# Nanobody mutations at the interface with Pcc1

Target, the transcription factor Pcc1 from Methanobrevibacter: MNVDSPLESIKSDIAIEFENQKQAKIIYESIILEFETAPDYRSSMSLTLDEYRILIRIDAEDSTSFRASVNSAIKWIKLSLEINNLTI

Starting nanobody (VHH): QVQLQESGGGLVQAGGSLRLSCTTSGFTFPISISSWFRQAPGEEREFVGAIMVYSGNTDYADSVKGRFTISRDNAKNTFYLQMNSLKTEDTAVYYCAALTEFTTDYRRPEEYDYWGQGTQVTVSS

The two are predicted to dock like this:
Amino acid sequence: MNVDSPLESIKSDIAIEFENQKQAKIIYESIILEFETAPDYRSSMSLTLDEYRILIRIDAEDSTSFRASVNSAIKWIKLSLEINNLTI
Amino acid sequence: QVQLQESGGGLVQAGGSLRLSCTTSGFTFPISISSWFRQAPGEEREFVGAIMVYSGNTDYADSVKGRFTISRDNAKNTFYLQMNSLKTEDTAVYYCAALTEFTTDYRRPEEYDYWGQGTQVTVSS
Repeated sequence: MNVDSPLESIKSDIAIEFENQKQAKIIYESIILEFETAPDYRSSMSLTLDEYRILIRIDAEDSTSFRASVNSAIKWIKLSLEINNLTI
Repeated sequence: QVQLQESGGGLVQAGGSLRLSCTTSGFTFPISISSWFRQAPGEEREFVGAIMVYSGNTDYADSVKGRFTISRDNAKNTFYLQMNSLKTEDTAVYYCAALTEFTTDYRRPEEYDYWGQGTQVTVSS
């Protein structure tokens, strides 16, 4: 992707729904540590727990930063599910 | 009702130390980020430092790094700003702030919904 494109930012909201609040809370507490320790260079990210949902907001400066941020979020969620013996 | 209340401000000589406290109450969701900001007369509110509640990691503005330390006492619902080697440039109203979600933009005051009333710190030469 050409970083000289007219894009100012890419914004995305990712919602992940779980069967119950306890499950959502366990996964949230696992992934928030990864979010806190792995700052994105050119992306703004937020992580919210809303009942049985985890909400991830990404505001990236370009498509390269966006792809990196999304991939990191998915990786952390996937690892957390594997550790807690859960399947997507 | 959510409340944050600062205490510990005052007058101190340059080179001295001061410890600010922020007591929190009324939160229905756990605090994720606890932060300190400051505002000198005629200036915008400036990030001082933050503590990430889940990891314990801290982040500081370059101007205070090595001199200021943020810590938490969960039993008292209180977090602190220890200010050492104070300079006249540190004179400001200090505000505590909190987020109940994580964001990478925690240095930006616009991200915060919960603020204390502020406490004055004056550093004399």

The site on Pcc1 combined a helical face (Y28, E29, I32, L33, F35, E36 and T37), a strand from S44 to T48, and loop residues A38, Y41 and S43. In the starting nanobody, CDR2 lay against the helix and CDR3 ran along the strand, with its F102 touching both. Numbering is sequential along each chain and follows no antibody scheme.

All structures and binding changes were computed predictions, not measurements. Each design was made from, and compared with, the best one up to that point, called the parent sequence.

## D105H

The D105H variant was assessed, and the predicted verdict was detrimental. In CDR3, D105 had hydrogen-bonded to target S44. The histidine variant could not be placed reliably on Pcc1, so its contacts were unknown, but a bulkier, mostly neutral ring may have been a poor substitute for a short carboxylate.

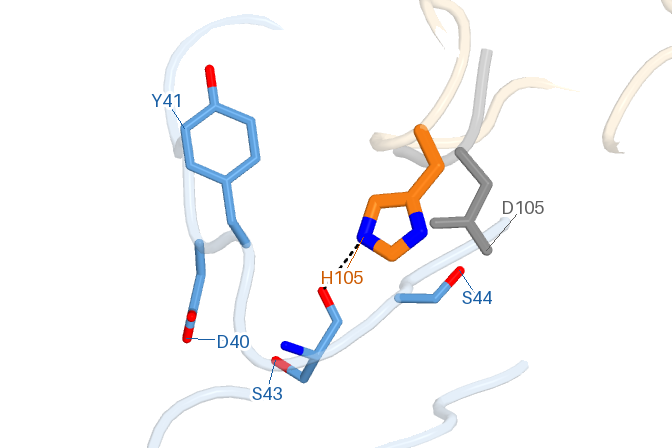
D105H near target Y41, S43 and S44, with the old side chain gray, the new one orange and target residues blue. These views use one predicted model apiece and draw its polar contacts as dashes; the text follows the consensus of the predictions, so the two can differ.

## M52F and F102V

As far as predicted binding went, M52F with F102V was detrimental. Binder M52 had rested on target E36, and binder F102 on target I32, F35 and E36. No dependable binding mode emerged. Either extra bulk at 52 or valine's shorter reach at 102 could have been responsible.

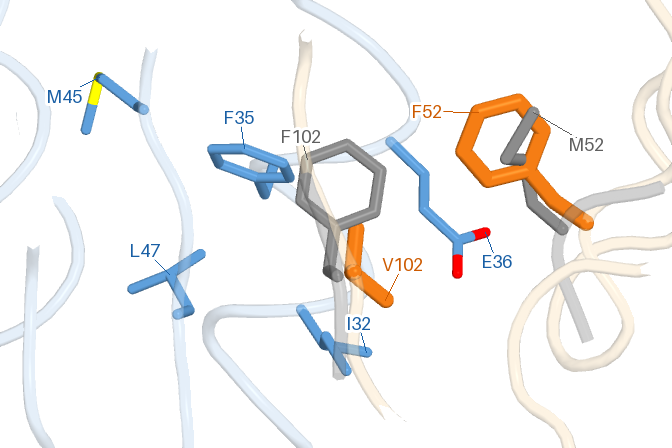
M52F and F102V beside target I32, F35, E36 and L47.

## M52Y and Y54I

After M52Y and Y54I, the modelled nanobody held Pcc1 more loosely than the parent sequence did. Both original CDR2 residues had touched target E36, and Y54 also lay against target I32. The mutations moved an aromatic ring from one position to the other, but the resulting complex was too uncertain to show which mattered.

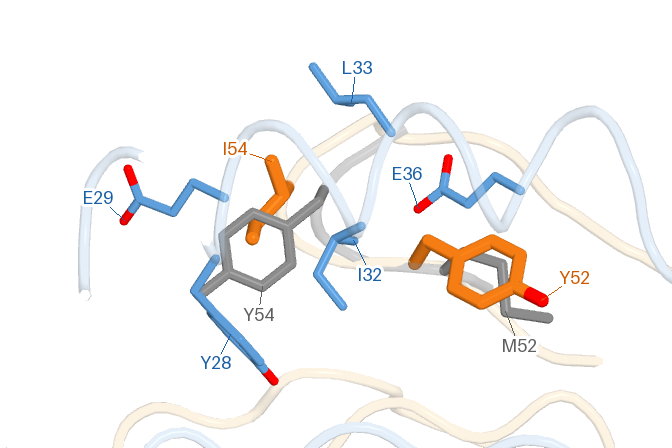
M52Y and Y54I near target I32, L33 and E36.

## S55K and N57Q

The prediction was that, should S55K and N57Q be made, recognition of Pcc1 would deteriorate. Binder S55 had hydrogen-bonded to target E36 through both backbone and side chain, while binder N57 only grazed target E36 and T37. The variant's position was unresolved, though loss of the serine hydroxyl was a plausible cost.

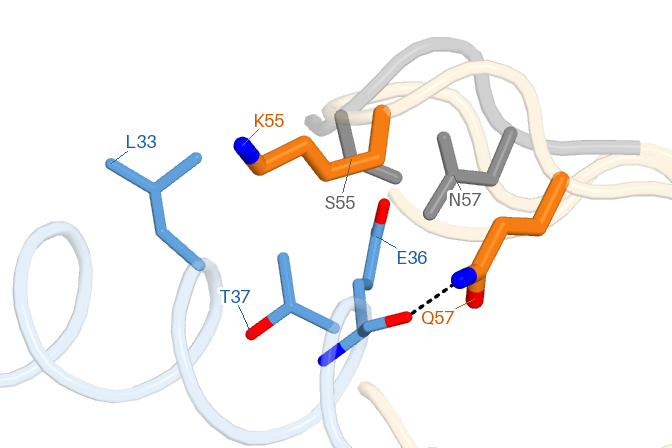
S55K and N57Q with target L33, E36 and T37.

## V53H and S55M

The computed verdict on V53H with S55M was detrimental. Binder V53 had made only glancing contact with target E36, and methionine at 55 lacked the hydroxyl that had bonded to that glutamate. Without a trustworthy structure, neither mutation could be singled out.

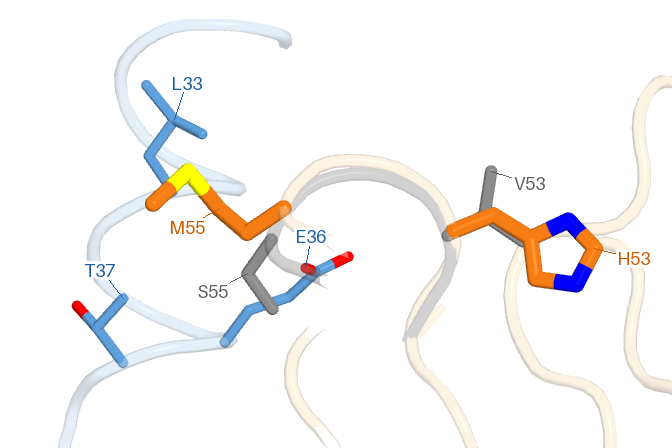
V53H and S55M near target L33, E36 and T37.

## E101T and F102V

For modelled binding to Pcc1, E101T with F102V was detrimental. Binder E101 had hydrogen-bonded to target T48, while binder F102 paired its backbone with target L47 and laid its ring on the helix. The shorter, β-branched replacements may have fallen short of the old side-chain contacts, although no reliable placement was available to confirm it.

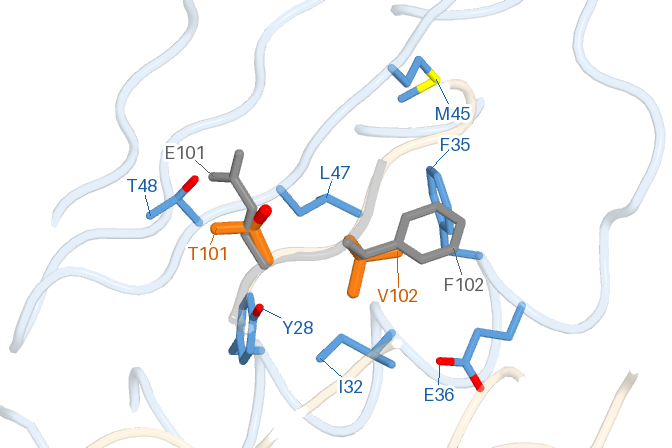
E101T and F102V with target I32, F35, L47 and T48.

## S32M

After S32M, the nanobody was predicted to hold Pcc1 about as tightly as the parent sequence did. In CDR1, S32 had skimmed target Y28, I32 and E36. Methionine packed against target Y28, and binder Y54 gained packing and a hydrogen bond with target E29. The added contacts brought no evident benefit, and the mutation was not kept.

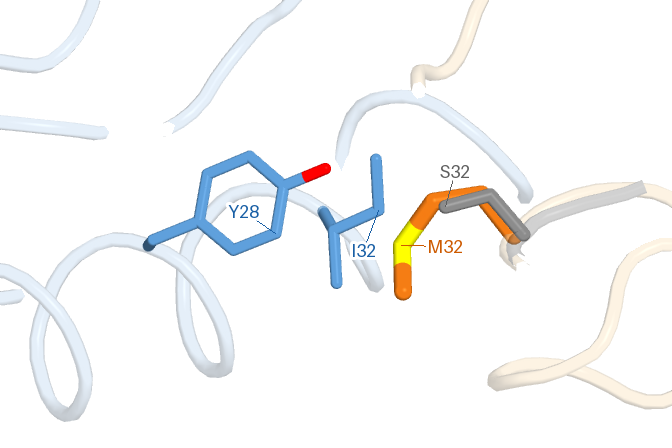
S32M beside target Y28 and I32.

## F102V and D105G

With F102V and D105G, recognition of Pcc1 was expected to deteriorate. The pair removed both the ring that had covered target I32, F35 and E36 and the carboxylate that had bonded to target S44. Glycine may also have loosened CDR3, but the variant settled into no convincing arrangement. The starting nanobody remained the parent sequence.

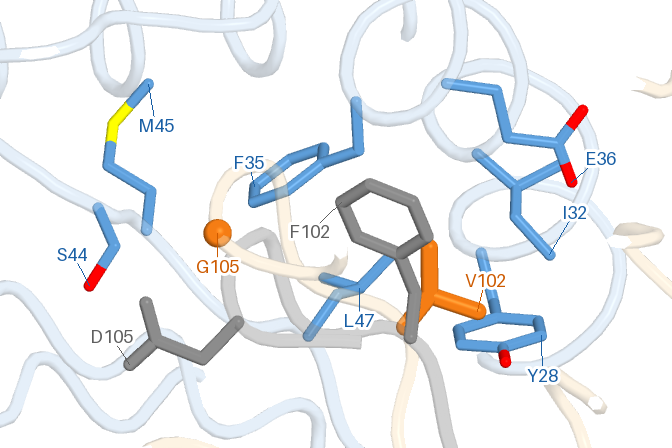
F102V and D105G with target I32, F35, E36 and S44.

## S32I and N57R

The variant carrying S32I and N57R was assessed, and the predicted verdict was beneficial. Both original residues had been marginal to the interface. Now binder I32 packed against target I32, binder R57 hydrogen-bonded to the backbone of target E36, and binder Y54 gained packing on target E29. Covering a hydrophobic helix residue with another could have helped, as could the new bond. Both mutations entered the parent sequence.

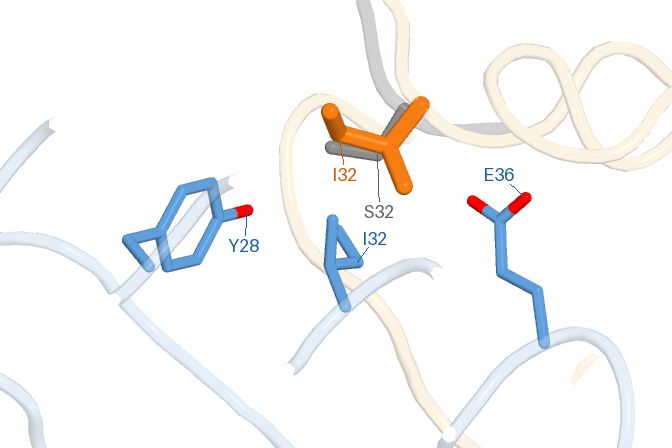
Binder S32I beside target Y28, I32 and E36.

## V53G

As far as predicted binding went, V53G was beneficial. Valine and glycine alike only brushed target E36, so the contacts did not explain the gain. Glycine allows backbone angles that valine cannot easily adopt, which may have let CDR2 sit more comfortably. V53G was carried forward.

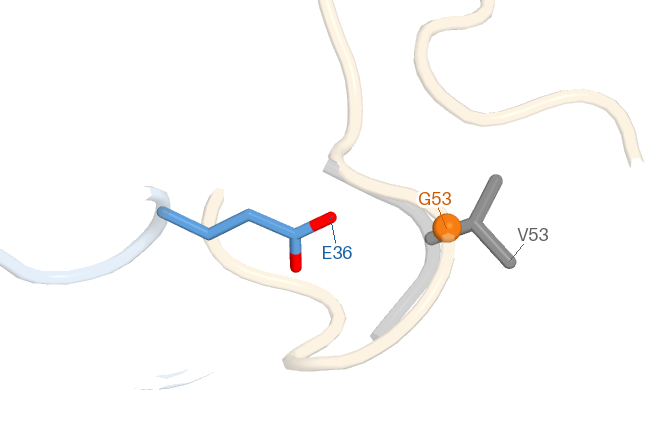
V53G near target E36.

## R57K and E101Y

After R57K and E101Y, the modelled nanobody held Pcc1 more tightly than the parent sequence did. Binder K57 gave up arginine's bond to the target backbone and only skirted target E36, T37 and A38. Binder Y101 replaced a hydrogen bond to target T48 with packing across target S46 and T48. Elsewhere, binder S55 gained packing on target E36, and binder F102 lost packing on target L47. A broad ring lying on the strand may have outweighed the lost bonds, though neither mutation was tested alone. Both joined the parent sequence.

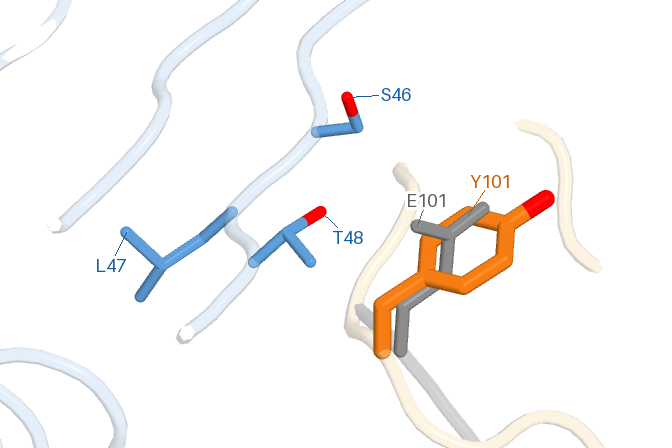
E101Y beside target S46, L47 and T48.

## Y54A and Y101R

The prediction was that, should Y54A and Y101R be made, recognition would deteriorate sharply. Binder Y54 had spanned target E29, I32 and L33, whereas alanine kept only the L33 contact and the backbone bond to target E36. Binder R101 scarcely met the strand on which tyrosine had lain. Reduced packing at either position probably contributed.

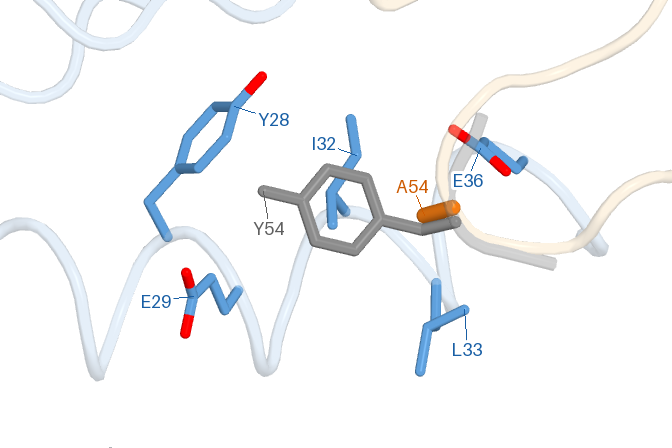
Y54A with target E29, I32, L33 and E36.

## Y54V and D105Y

The computed verdict on Y54V with D105Y was strongly detrimental. Binder V54 still touched target I32 and L33, but lost target E29 and the backbone bond to target E36. Binder Y105 lay against target S43 and S44 without aspartate's hydrogen bond. Nearby, binder T104 gained a bond to the backbone of target S43, while binder T103 lost its bond to target M45. Poorer helix coverage and disturbed strand bonding were both possible causes.

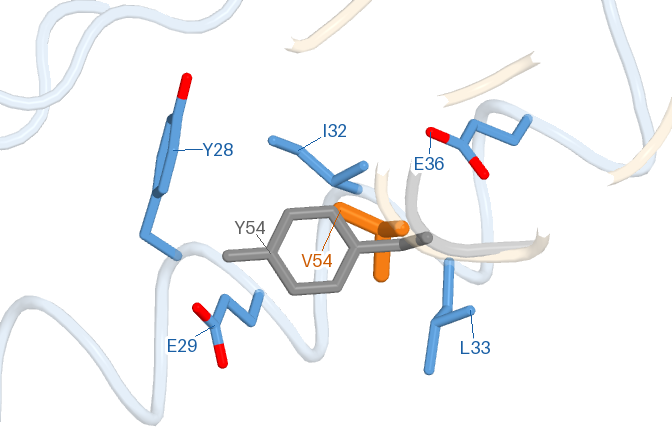
Y54V beside target E29, I32, L33 and E36.

## F102D

For predicted binding to Pcc1, F102D was severely detrimental. In the parent sequence, F102 sat among target I32, F35, E36 and Y41. The aspartate variant yielded no credible complex. It probably suffered from losing the ring and from bringing a negative charge into a largely hydrophobic patch beside a glutamate.

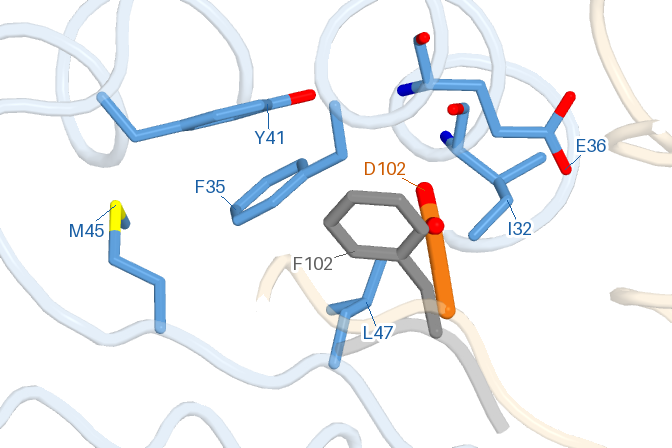
F102D laid onto the parent sequence's pose, near target I32, F35, E36 and Y41.

## I32E and F102N

After I32E and F102N, the nanobody was predicted to hold Pcc1 far more loosely than the parent sequence did. Binder E32 left target I32 to pack and hydrogen-bond with target Y28. Binder N102 kept contact with target I32 and F35 and the backbone pairing with target L47, and bonded to target E36, but no longer reached target Y41. Binder T104 shifted its packing from target M45 to F35. The new polar bonds apparently could not make up for the hydrophobic surface removed.

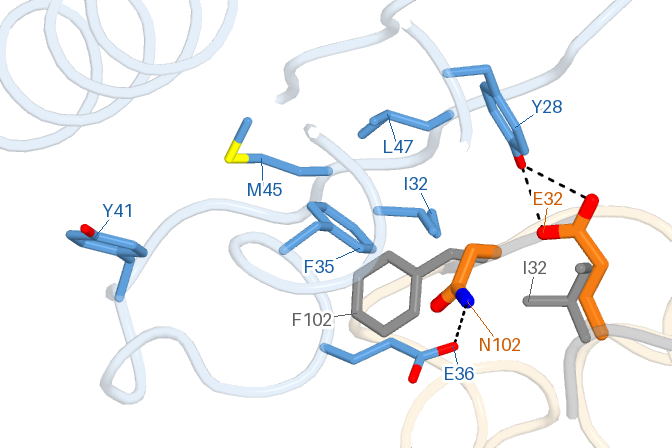
Binder I32E and F102N with target Y28, I32, F35, E36 and Y41.

## S55I and T103V

With S55I and T103V, recognition was expected to deteriorate greatly. Each mutation removed a hydroxyl and its hydrogen bond, from binder 55 to target E36 and from binder 103 to the backbone of target M45, although both positions kept their packing. Target E36 gained contacts with binder G56 and K57 but lost packing with binder M52 and F102, and F102 regained target L47. The result suggested that at least one hydroxyl was important.

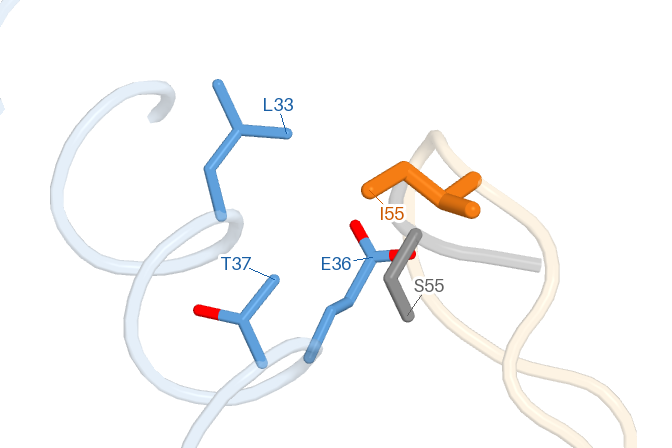
S55I near target L33, E36 and T37.

## K57I and D105G

The variant carrying K57I and D105G was assessed, and the predicted verdict was detrimental. Binder I57 packed against target T37, which lysine had only grazed, and binder Y54 gained contact with target Y28. Binder G105, however, lost the bond to target S44 and made no lasting contact. That loss may have outweighed the added packing.

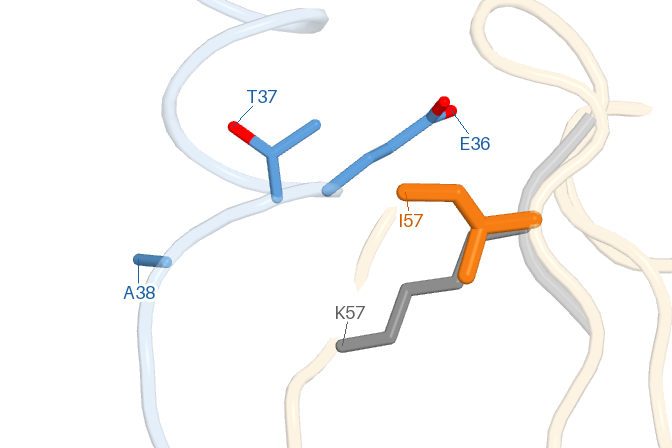
K57I beside target E36, T37 and A38.

## The best design and what Pcc1 wanted from a binder

The best design differed from the start by S32I, V53G, N57K and E101Y. Its predicted binding was far better, and its interface was modelled with confidence.

Final sequence: QVQLQESGGGLVQAGGSLRLSCTTSGFTFPIIISSWFRQAPGEEREFVGAIMGYSGKTDYADSVKGRFTISRDNAKNTFYLQMNSLKTEDTAVYYCAALTYFTTDYRRPEEYDYWGQGTQVTVSS

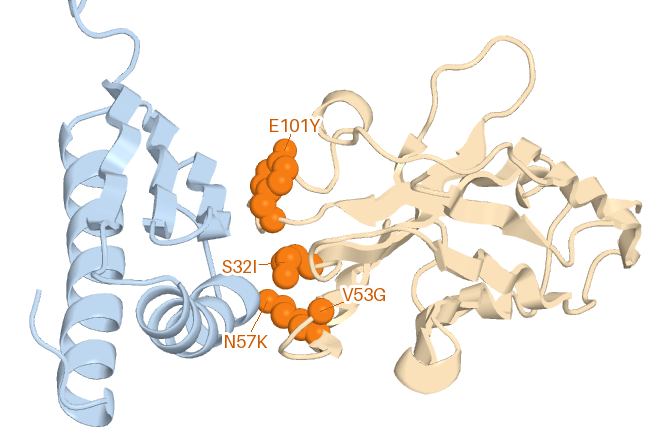
The final complex, with Pcc1 pale blue, the nanobody pale orange and side chains that differ from the start as orange spheres.

The predictions favored a CDR3 that paired with the target strand, with binder F102 and T104 bonding backbone to backbone with target L47 and M45. Single mutations most directly supported a large hydrophobic ring at binder 102, aspartate at 105 facing target S44, and glycine at 53. Paired mutations, which were less conclusive, pointed to tyrosines at binder 54 and 101 to cover helix and strand, small hydroxyl-bearing residues at 55 and 103, and isoleucine at 32 against target I32. Binder 57 accommodated arginine or lysine, and methionine stayed at 52 against target E36.

The predictions disfavored small or polar replacements for binder F102, and designs that shrank Y54, put a ring at 52, or gave up the side-chain hydrogen bonds of S55, T103 or D105. Extra contacts elsewhere did not rescue such designs.